Side-chain replacements in a nanobody designed against CutA

The target is the divalent-cation tolerance protein CutA from Rhodospirillaceae: MTQCLVYMTAASEDEALRLGRTLVEERLAACVNILGPIRSIFRWEGTLQEETEIAFLAKTDEARVDALTERVTALHSYECPCVVALPIQAGAPDFLAWISCQTALS

The binder begins as this nanobody: QVQLQESGGGLVQPGGSLRLSCAASGLTVDDYNMGWFRQAPGKEREFVAMIYRKGDGGDYADSVKGRFTISRDNGKNTVYLQMDSLKPEDTAVYYCAAGRALRGSVGSEKFYDSWGQGTQVTVSS

This is the structural model for those sequences.
Amino acid sequence: MTQCLVYMTAASEDEALRLGRTLVEERLAACVNILGPIRSIFRWEGTLQEETEIAFLAKTDEARVDALTERVTALHSYECPCVVALPIQAGAPDFLAWISCQTALS
Amino acid sequence: QVQLQESGGGLVQPGGSLRLSCAASGLTVDDYNMGWFRQAPGKEREFVAMIYRKGDGGDYADSVKGRFTISRDNGKNTVYLQMDSLKPEDTAVYYCAAGRALRGSVGSEKFYDSWGQGTQVTVSS
């Protein structure tokens, strides 16, 4: 089983915390890290936009990524939220095993 | 056709309370991020509070935390702003806003697509 980091952004720290609690409570993530404010630059309606967002990460099993994505999309304030998974190539074996254990459905 | 109608503004003494209402038509308030902004004469419109779509939590400007509470009544399709411990600096026109932004910050006007006409709140010293 491959574990994943899931990179996400939110419109506020409160949103990131609410989503993070939900993901851990529902075993869609083993843990969530709130990284803090980021500056986002993007094009919208023909002009460059700059906004401040909150970046956060989930650590989960790849088997949970689709369910995590669906859940975040359903609850997110954004119309098209950033939810992107990056496979973890390697890590401390006990920590990787812990991620999968915490996200397993019994 | 989305319409947002604010009500409940008025004149109040410092330390008093008011409850603003925002009745919505053409959208369901539970499906949208709903917010309140305010604009004092000669000032830029500023963020006050918002409530997340599908949620029961909100976010607040630092200047109103602990004094203002945003809430939603899905049955009446209405959002409320309870304003307690009012100060003269809270005097402004208050606007209701609704949106499902592509991305951004909850405090940015660009986060919201629809706006009401505003209701005046005056806190006289």

The site on CutA includes a loop from His76 to Pro81, a stretch from Ala11 to Arg18 that runs into a helix, and strands bearing Phe42, Trp44 and Glu53. The nanobody meets it mainly through its CDR2 and CDR3 loops. Residues are numbered sequentially along each chain, without an antibody numbering scheme. All structures and binding changes described here are computed predictions, not experimental observations. Each mutant is made from and compared with the baseline, the best design up to that point.

Y52A/L102I/S105K has an essentially neutral predicted effect. In CDR2, Tyr52 hydrogen-bonds to target Ser12 and rests against Glu15 and Ser77, whereas alanine keeps only the Ser77 contact. Binder Ile102 meets target Trp44 as leucine does, and position 105 stays peripheral. New interactions may offset the losses, including salt bridges from binder Asp59 to target Arg18 and from binder Lys65 to target Asp14. The starting design remains the baseline.

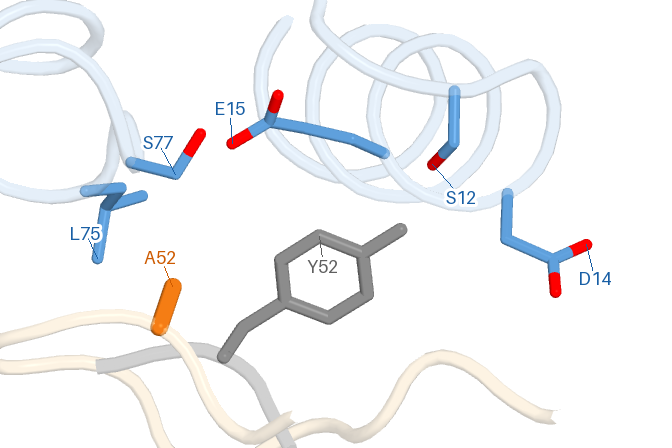
Y52A is shown with target Ser12, Glu15 and Ser77, with the old side chain gray, the new one orange and target residues blue. Only one of the repeated predictions is pictured each time, with dashes for its possible hydrogen bonds; the text follows the consensus of the predictions, so the two can differ.

R100K/R103E/G104D is strongly disfavored by the calculation, which finds no reliable arrangement of the complex. In the baseline CDR3, Arg100 only grazes CutA, but Arg103 lies against target Phe42 and Tyr78 and pairs with Glu53, while the Gly104 backbone hydrogen-bonds to Tyr78. New carboxylates near Glu53 could be repelled, although no single replacement can be blamed.

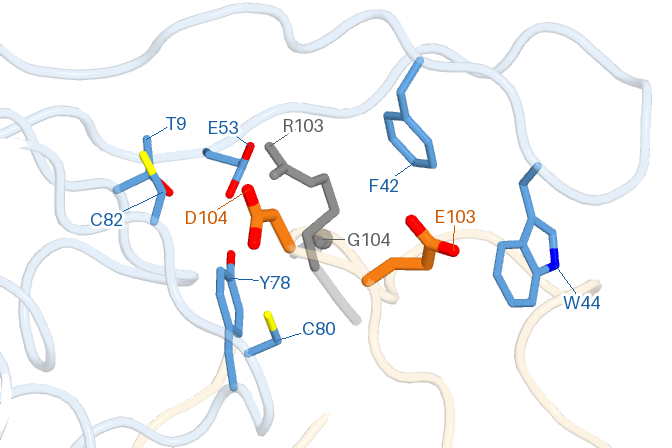
R103E and G104D appear beside target Phe42, Glu53 and Tyr78.

G58L leaves the prediction about where it was. Binder Gly58 sits at the margin near target Asp14 and Arg18, and leucine merely brushes Asp14, so its hydrophobic surface apparently finds little to cover. Elsewhere, binder Arg100 gains a salt bridge to target Glu79, and binder Arg103 a hydrogen bond to the Cys80 backbone, without net benefit. The replacement is not kept.

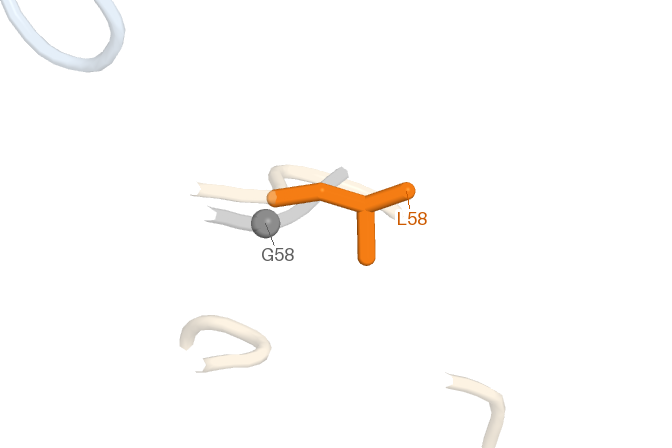
G58L is shown with no target residue close enough to draw.

For G57L/L102Q/V106F, the predicted effect is negative. Beforehand, binder Gly57 skims target Arg18, Leu102 leans on target Trp44, and Val106 holds target Ala11 through packing and a backbone hydrogen bond. Phenylalanine may be too large for that close approach, but the mutant cannot be placed with confidence, so the cause remains open.

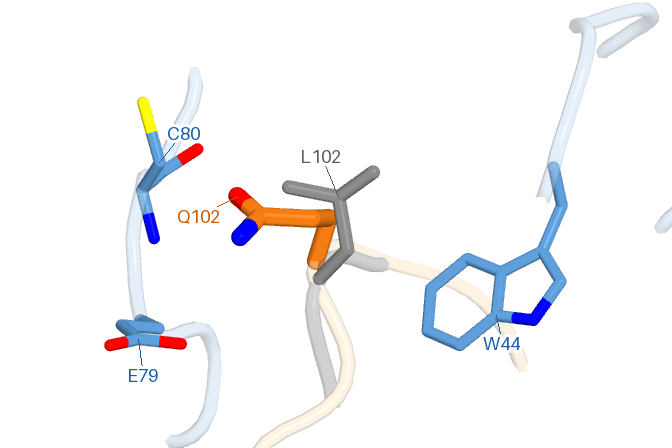
L102Q is drawn with target Trp44, Glu79 and Cys80.

Y52L alone has a large negative predicted effect and yields no dependable complex. Leucine lacks both the hydroxyl that bonds to target Ser12 and the ring that covers Glu15 and Ser77. Yet alanine, which also lacks them, is tolerated in Y52A/L102I/S105K. A branched hydrocarbon may therefore fit this polar spot poorly, since the lost contacts alone do not explain the difference.

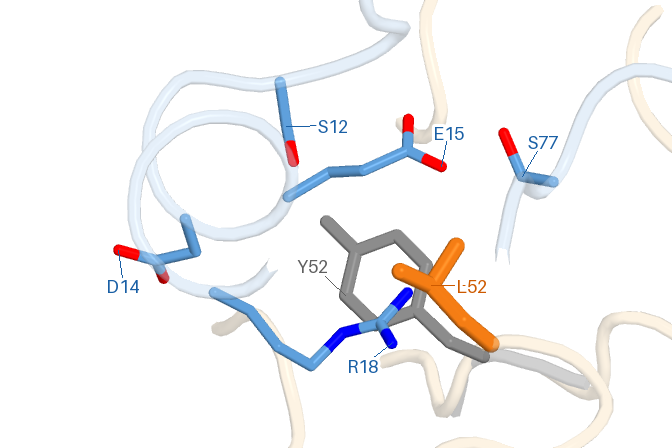
Y52L is shown among target Ser12, Glu15, Arg18 and Ser77.

The calculation is about indifferent to D59S. Binder Asp59 hydrogen-bonds to target Ser12, while serine bonds to Asp14 instead, and binder Val106 gains contact with Ser12. This looks like an even exchange of polar interactions, and the baseline keeps its aspartate.

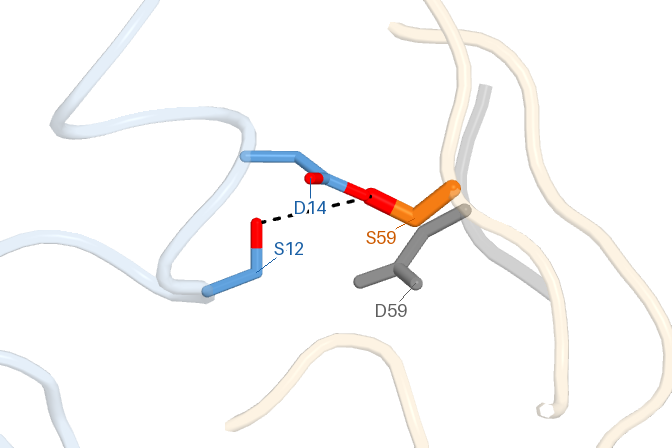
D59S appears with target Ser12 and Asp14.

D56M/S105Y is disfavored, and its binding geometry is uncertain. Both original residues make only glancing contact, Asp56 with target Arg18 and Ser105 with target Ala11, Glu51 and Thr52. Such light contacts explain little, though removing a negative charge near arginine or adding a ring beside the strand could be costly.

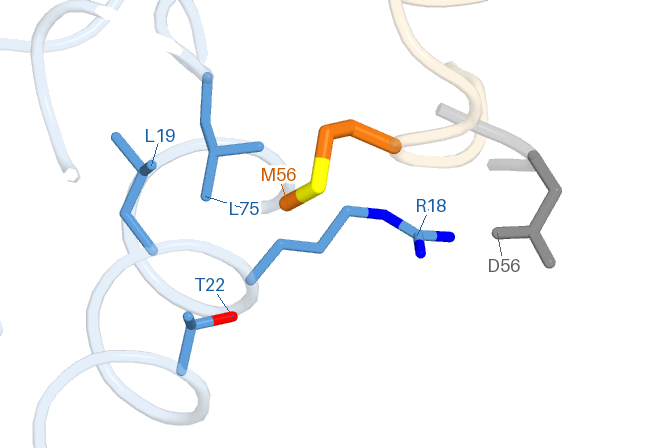
D56M is laid onto the baseline structure near target Arg18, Leu19, Thr22 and Leu75.

The predicted effect of D56L/A101I/G104S is negative, with no trustworthy structure to inspect. In the baseline, Asp56 is marginal, whereas Ala101 and Gly104 use their backbones to hydrogen-bond to target Glu79 and Tyr78, respectively. Such bonds can in principle survive a replacement, but larger side chains may shift CDR3 out of the shape they require.

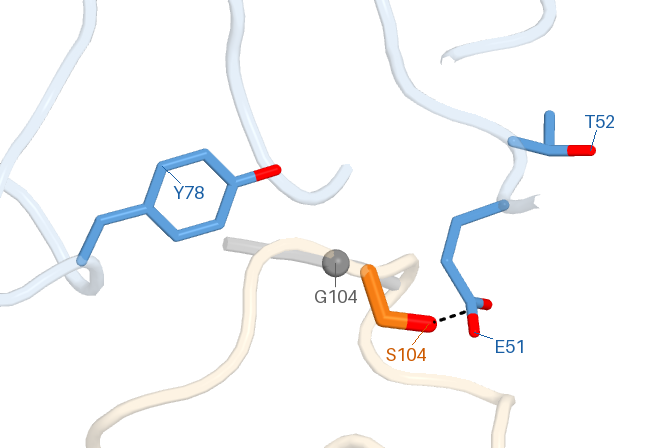
G104S is drawn beside target Glu51, Thr52 and Tyr78.

The calculation strongly disfavors R53M/S105F and cannot settle on a complex. Binder Arg53 hydrogen-bonds to the backbone of target Thr73, Ala74 and His76, at the end of a helix, where exposed carbonyls suit a positive donor. The methionine side chain cannot supply those bonds. A ring in place of the lightly engaged Ser105 may also contribute.

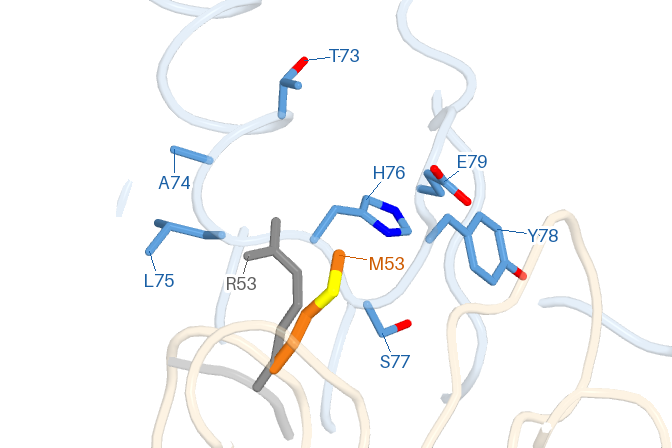
R53M is shown against the target segment from Thr73 to Glu79.

Y52N/L102T is favored by the calculation and becomes the baseline. Asn52 gives up the tyrosine's contacts with target Ser12 and Glu15, keeps Ser77, and hydrogen-bonds to the Leu75 backbone. Thr102 preserves the packing on target Trp44. Binder Asp59, Lys65 and Arg100 gain salt bridges to target Arg18, Asp14 and Glu79, respectively, while binder Arg53 loses its bonds to Thr73 and His76. A short polar residue at 52 may let CDR2 seat better, but threonine could share the credit.

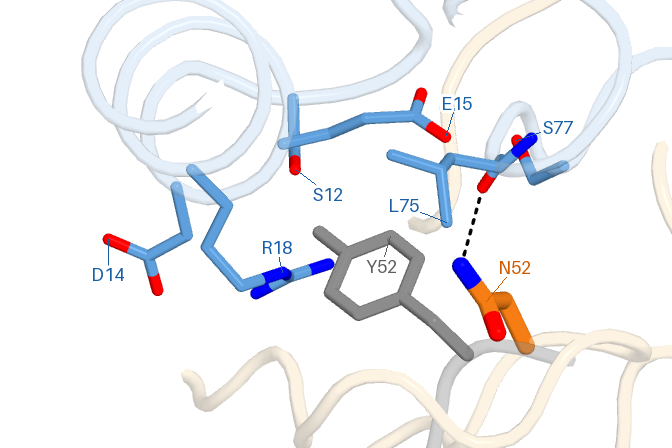
Y52N appears with target Ser12, Glu15, Leu75 and Ser77.

D59K/R103V has a strongly negative predicted effect. Binder Asp59 lies near the like-charged target Asp14, but it also bonds to Ser12 and pairs with Arg18, which lysine would be expected to repel. Binder Arg103, now touching target Phe42 and bonding to the Cys80 backbone, gives way to a branched, nonpolar residue. No convincing complex emerges, and either replacement could be responsible.

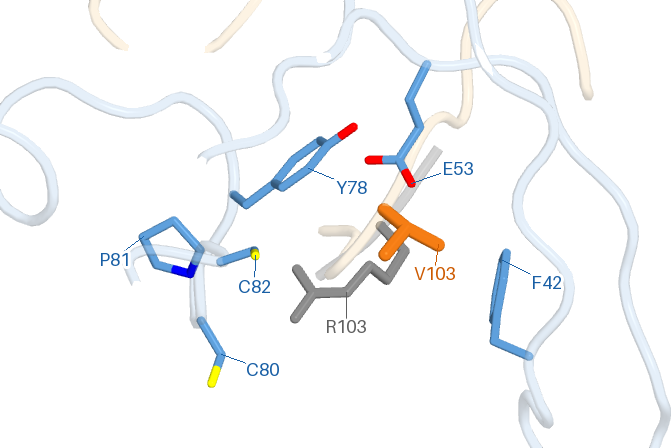
R103V is drawn with target Phe42, Glu53, Tyr78 and Cys80.

With G57A/G58A/R103G, the predicted effect is positive, and all three replacements are carried forward. Ala57 packs against target Arg18, which glycine scarcely reaches, and Ala58 retains a backbone hydrogen bond to that arginine. Gly103 largely withdraws from target Phe42 and loses the Cys80 backbone bond, but binder Thr102 now bonds there instead. Binder Arg100 loses its packing on target Glu79. The gain may come from a snugger CDR2, a CDR3 freer to turn, or both.

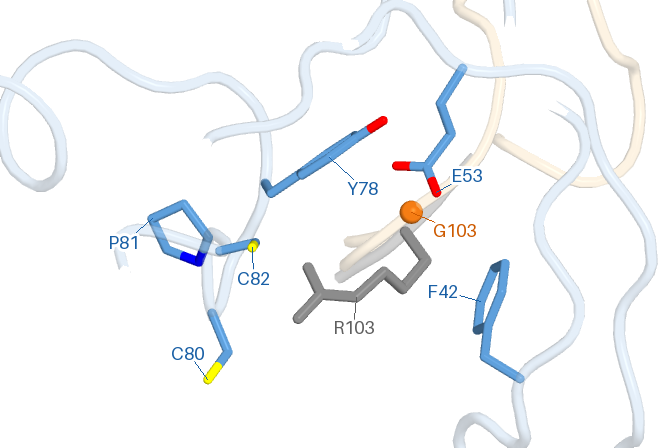
R103G is shown near target Phe42, Glu53, Tyr78 and Cys80.

N33T/V106Y is heavily disfavored, leaving the nanobody without a well-defined position. In CDR1, Asn33 touches target Ser77 and hydrogen-bonds to its backbone, which the shorter threonine may not reach. Binder Val106 lies backbone to backbone with target Ala11, where tyrosine may be crowded. That reading agrees with the earlier mutant containing V106F, although neither isolates the position.

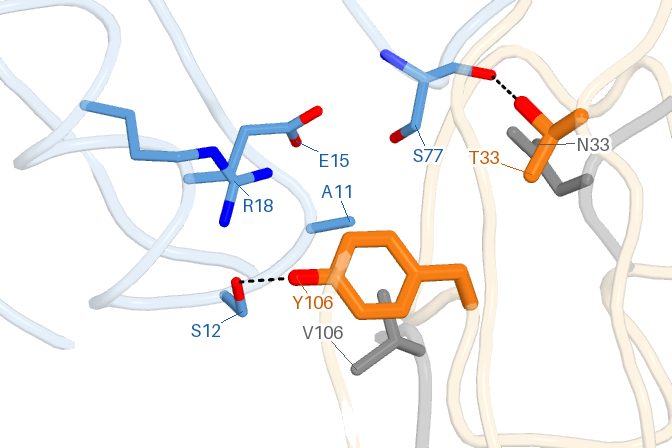
V106Y and N33T appear with target Ala11, Ser12 and Ser77.

The calculation favors G55T, which joins the baseline. Binder Gly55 has no persistent contact with CutA, whereas threonine settles against target Leu75 as binder Lys54 lets go of it. Because this replacement comes alone, the gain belongs to it. The threonine methyl group plausibly makes a better partner for leucine than a flexible lysine chain does.

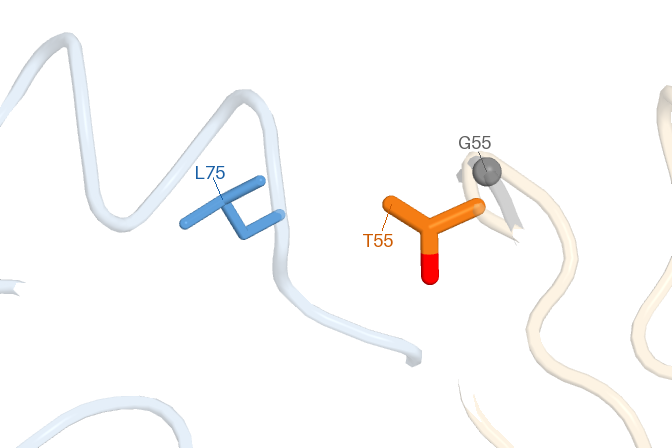
G55T is drawn beside target Leu75.

For N52Y/A57G/T102I, the predicted effect is large and negative. Tyr52 regains target Ser12 and Glu15 and touches Arg18, but the bond to the Leu75 backbone disappears. Gly57 loosens the contact with target Arg18, and Ile102 adds packing on target Phe42 while losing the Cys80 bond. Binder Thr55 also leaves Leu75, and the salt bridges of binder Asp59 and Lys65 break, although Arg53 recovers its bond to target His76. The bulky tyrosine may win its own contacts at the expense of its neighbors.

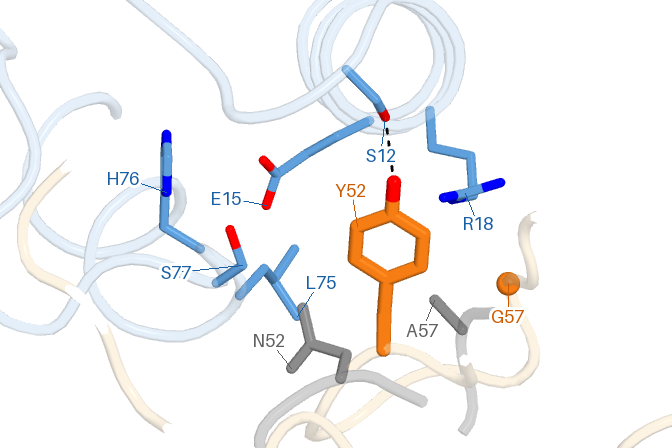
N52Y and A57G are shown with target Ser12, Glu15, Arg18 and Leu75.

A58I/G103W/S108G is disfavored by the calculation. Ile58 keeps the backbone bond to target Arg18, Trp103 adds packing on target Phe42 and Glu53, and binder Thr102 and Lys110 gain contacts with Cys80 and Gln49, respectively. Gly108, however, loses the serine's hydrogen bond to target Glu51. That loss, or the cost of covering charged Glu53 with a ring, may outweigh the added contact.

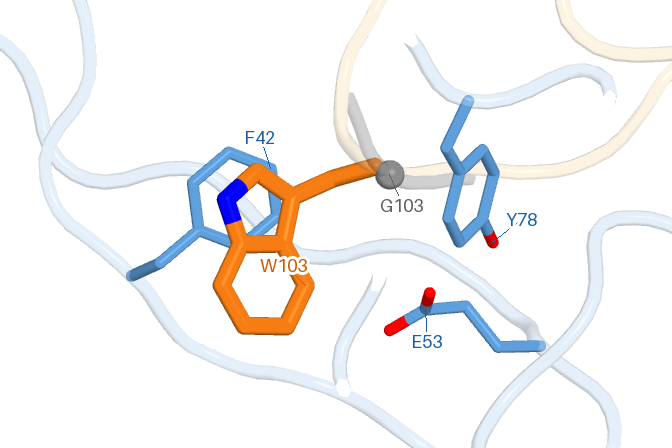
G103W appears beside target Phe42, Glu53 and Tyr78.

K54I/G104H/V106F has a sharply negative predicted effect and gives no credible binding geometry. In the baseline, Lys54 rests on target Ala74, the Gly104 backbone bonds to target Tyr78, and Val106 fits against target Ala11 and Ser12. Rings at 104 and 106 could pry these close contacts apart, consistent with the other mutants that enlarge either position.

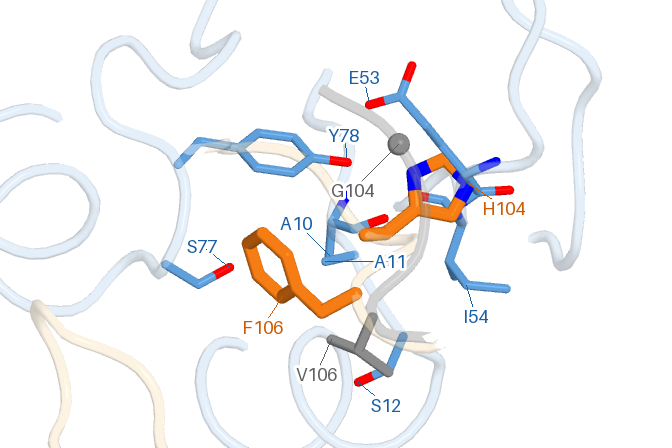
G104H and V106F are laid onto the baseline structure near target Ala11, Ser12, Glu53 and Tyr78.

The best design overall carries Y52N/G55T/G57A/G58A/L102T/R103G. It is strongly favored over the starting nanobody, and its interface is predicted with moderate confidence. Its sequence is: QVQLQESGGGLVQPGGSLRLSCAASGLTVDDYNMGWFRQAPGKEREFVAMINRKTDAADYADSVKGRFTISRDNGKNTVYLQMDSLKPEDTAVYYCAAGRATGGSVGSEKFYDSWGQGTQVTVSS

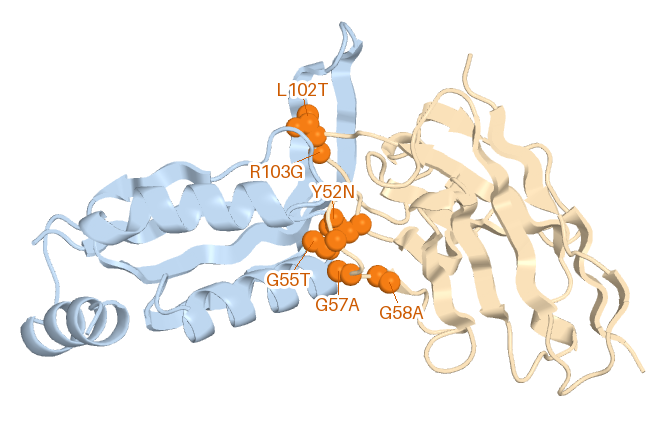
The whole final complex shows the target in pale blue and the binder in pale orange, with side chains that differ from the start as orange spheres.

Against this face of CutA, the predictions favor compact side chains and hydrogen bonds to the target backbone. In CDR2, that means a short polar Asn52 beside target Leu75 and Ser77, modest packing from Thr55 on Leu75, and alanines at 57 and 58 beside target Arg18. Of these, only Thr55 is supported by a replacement made alone. Binder Asp59 and framework Lys65 complement the charges of target Arg18 and Asp14, while the amide of binder Asn33 holds Ser77.

In CDR3, the favored design has Thr102 both touching target Trp44 and bonding to Cys80, Ser108 bonding to target Glu51, and Phe111 covering target Ala11 and Tyr78. Binder Ala101, Gly104, Ser105 and Val106 bond through their backbones, and position 103 can do without a side chain. The predictions argue against leucine at 52 and, less directly because the replacements come in groups, against restoring Tyr52, reversing the charge at 59, removing the donors at 33 or 53, or enlarging 104 or 106.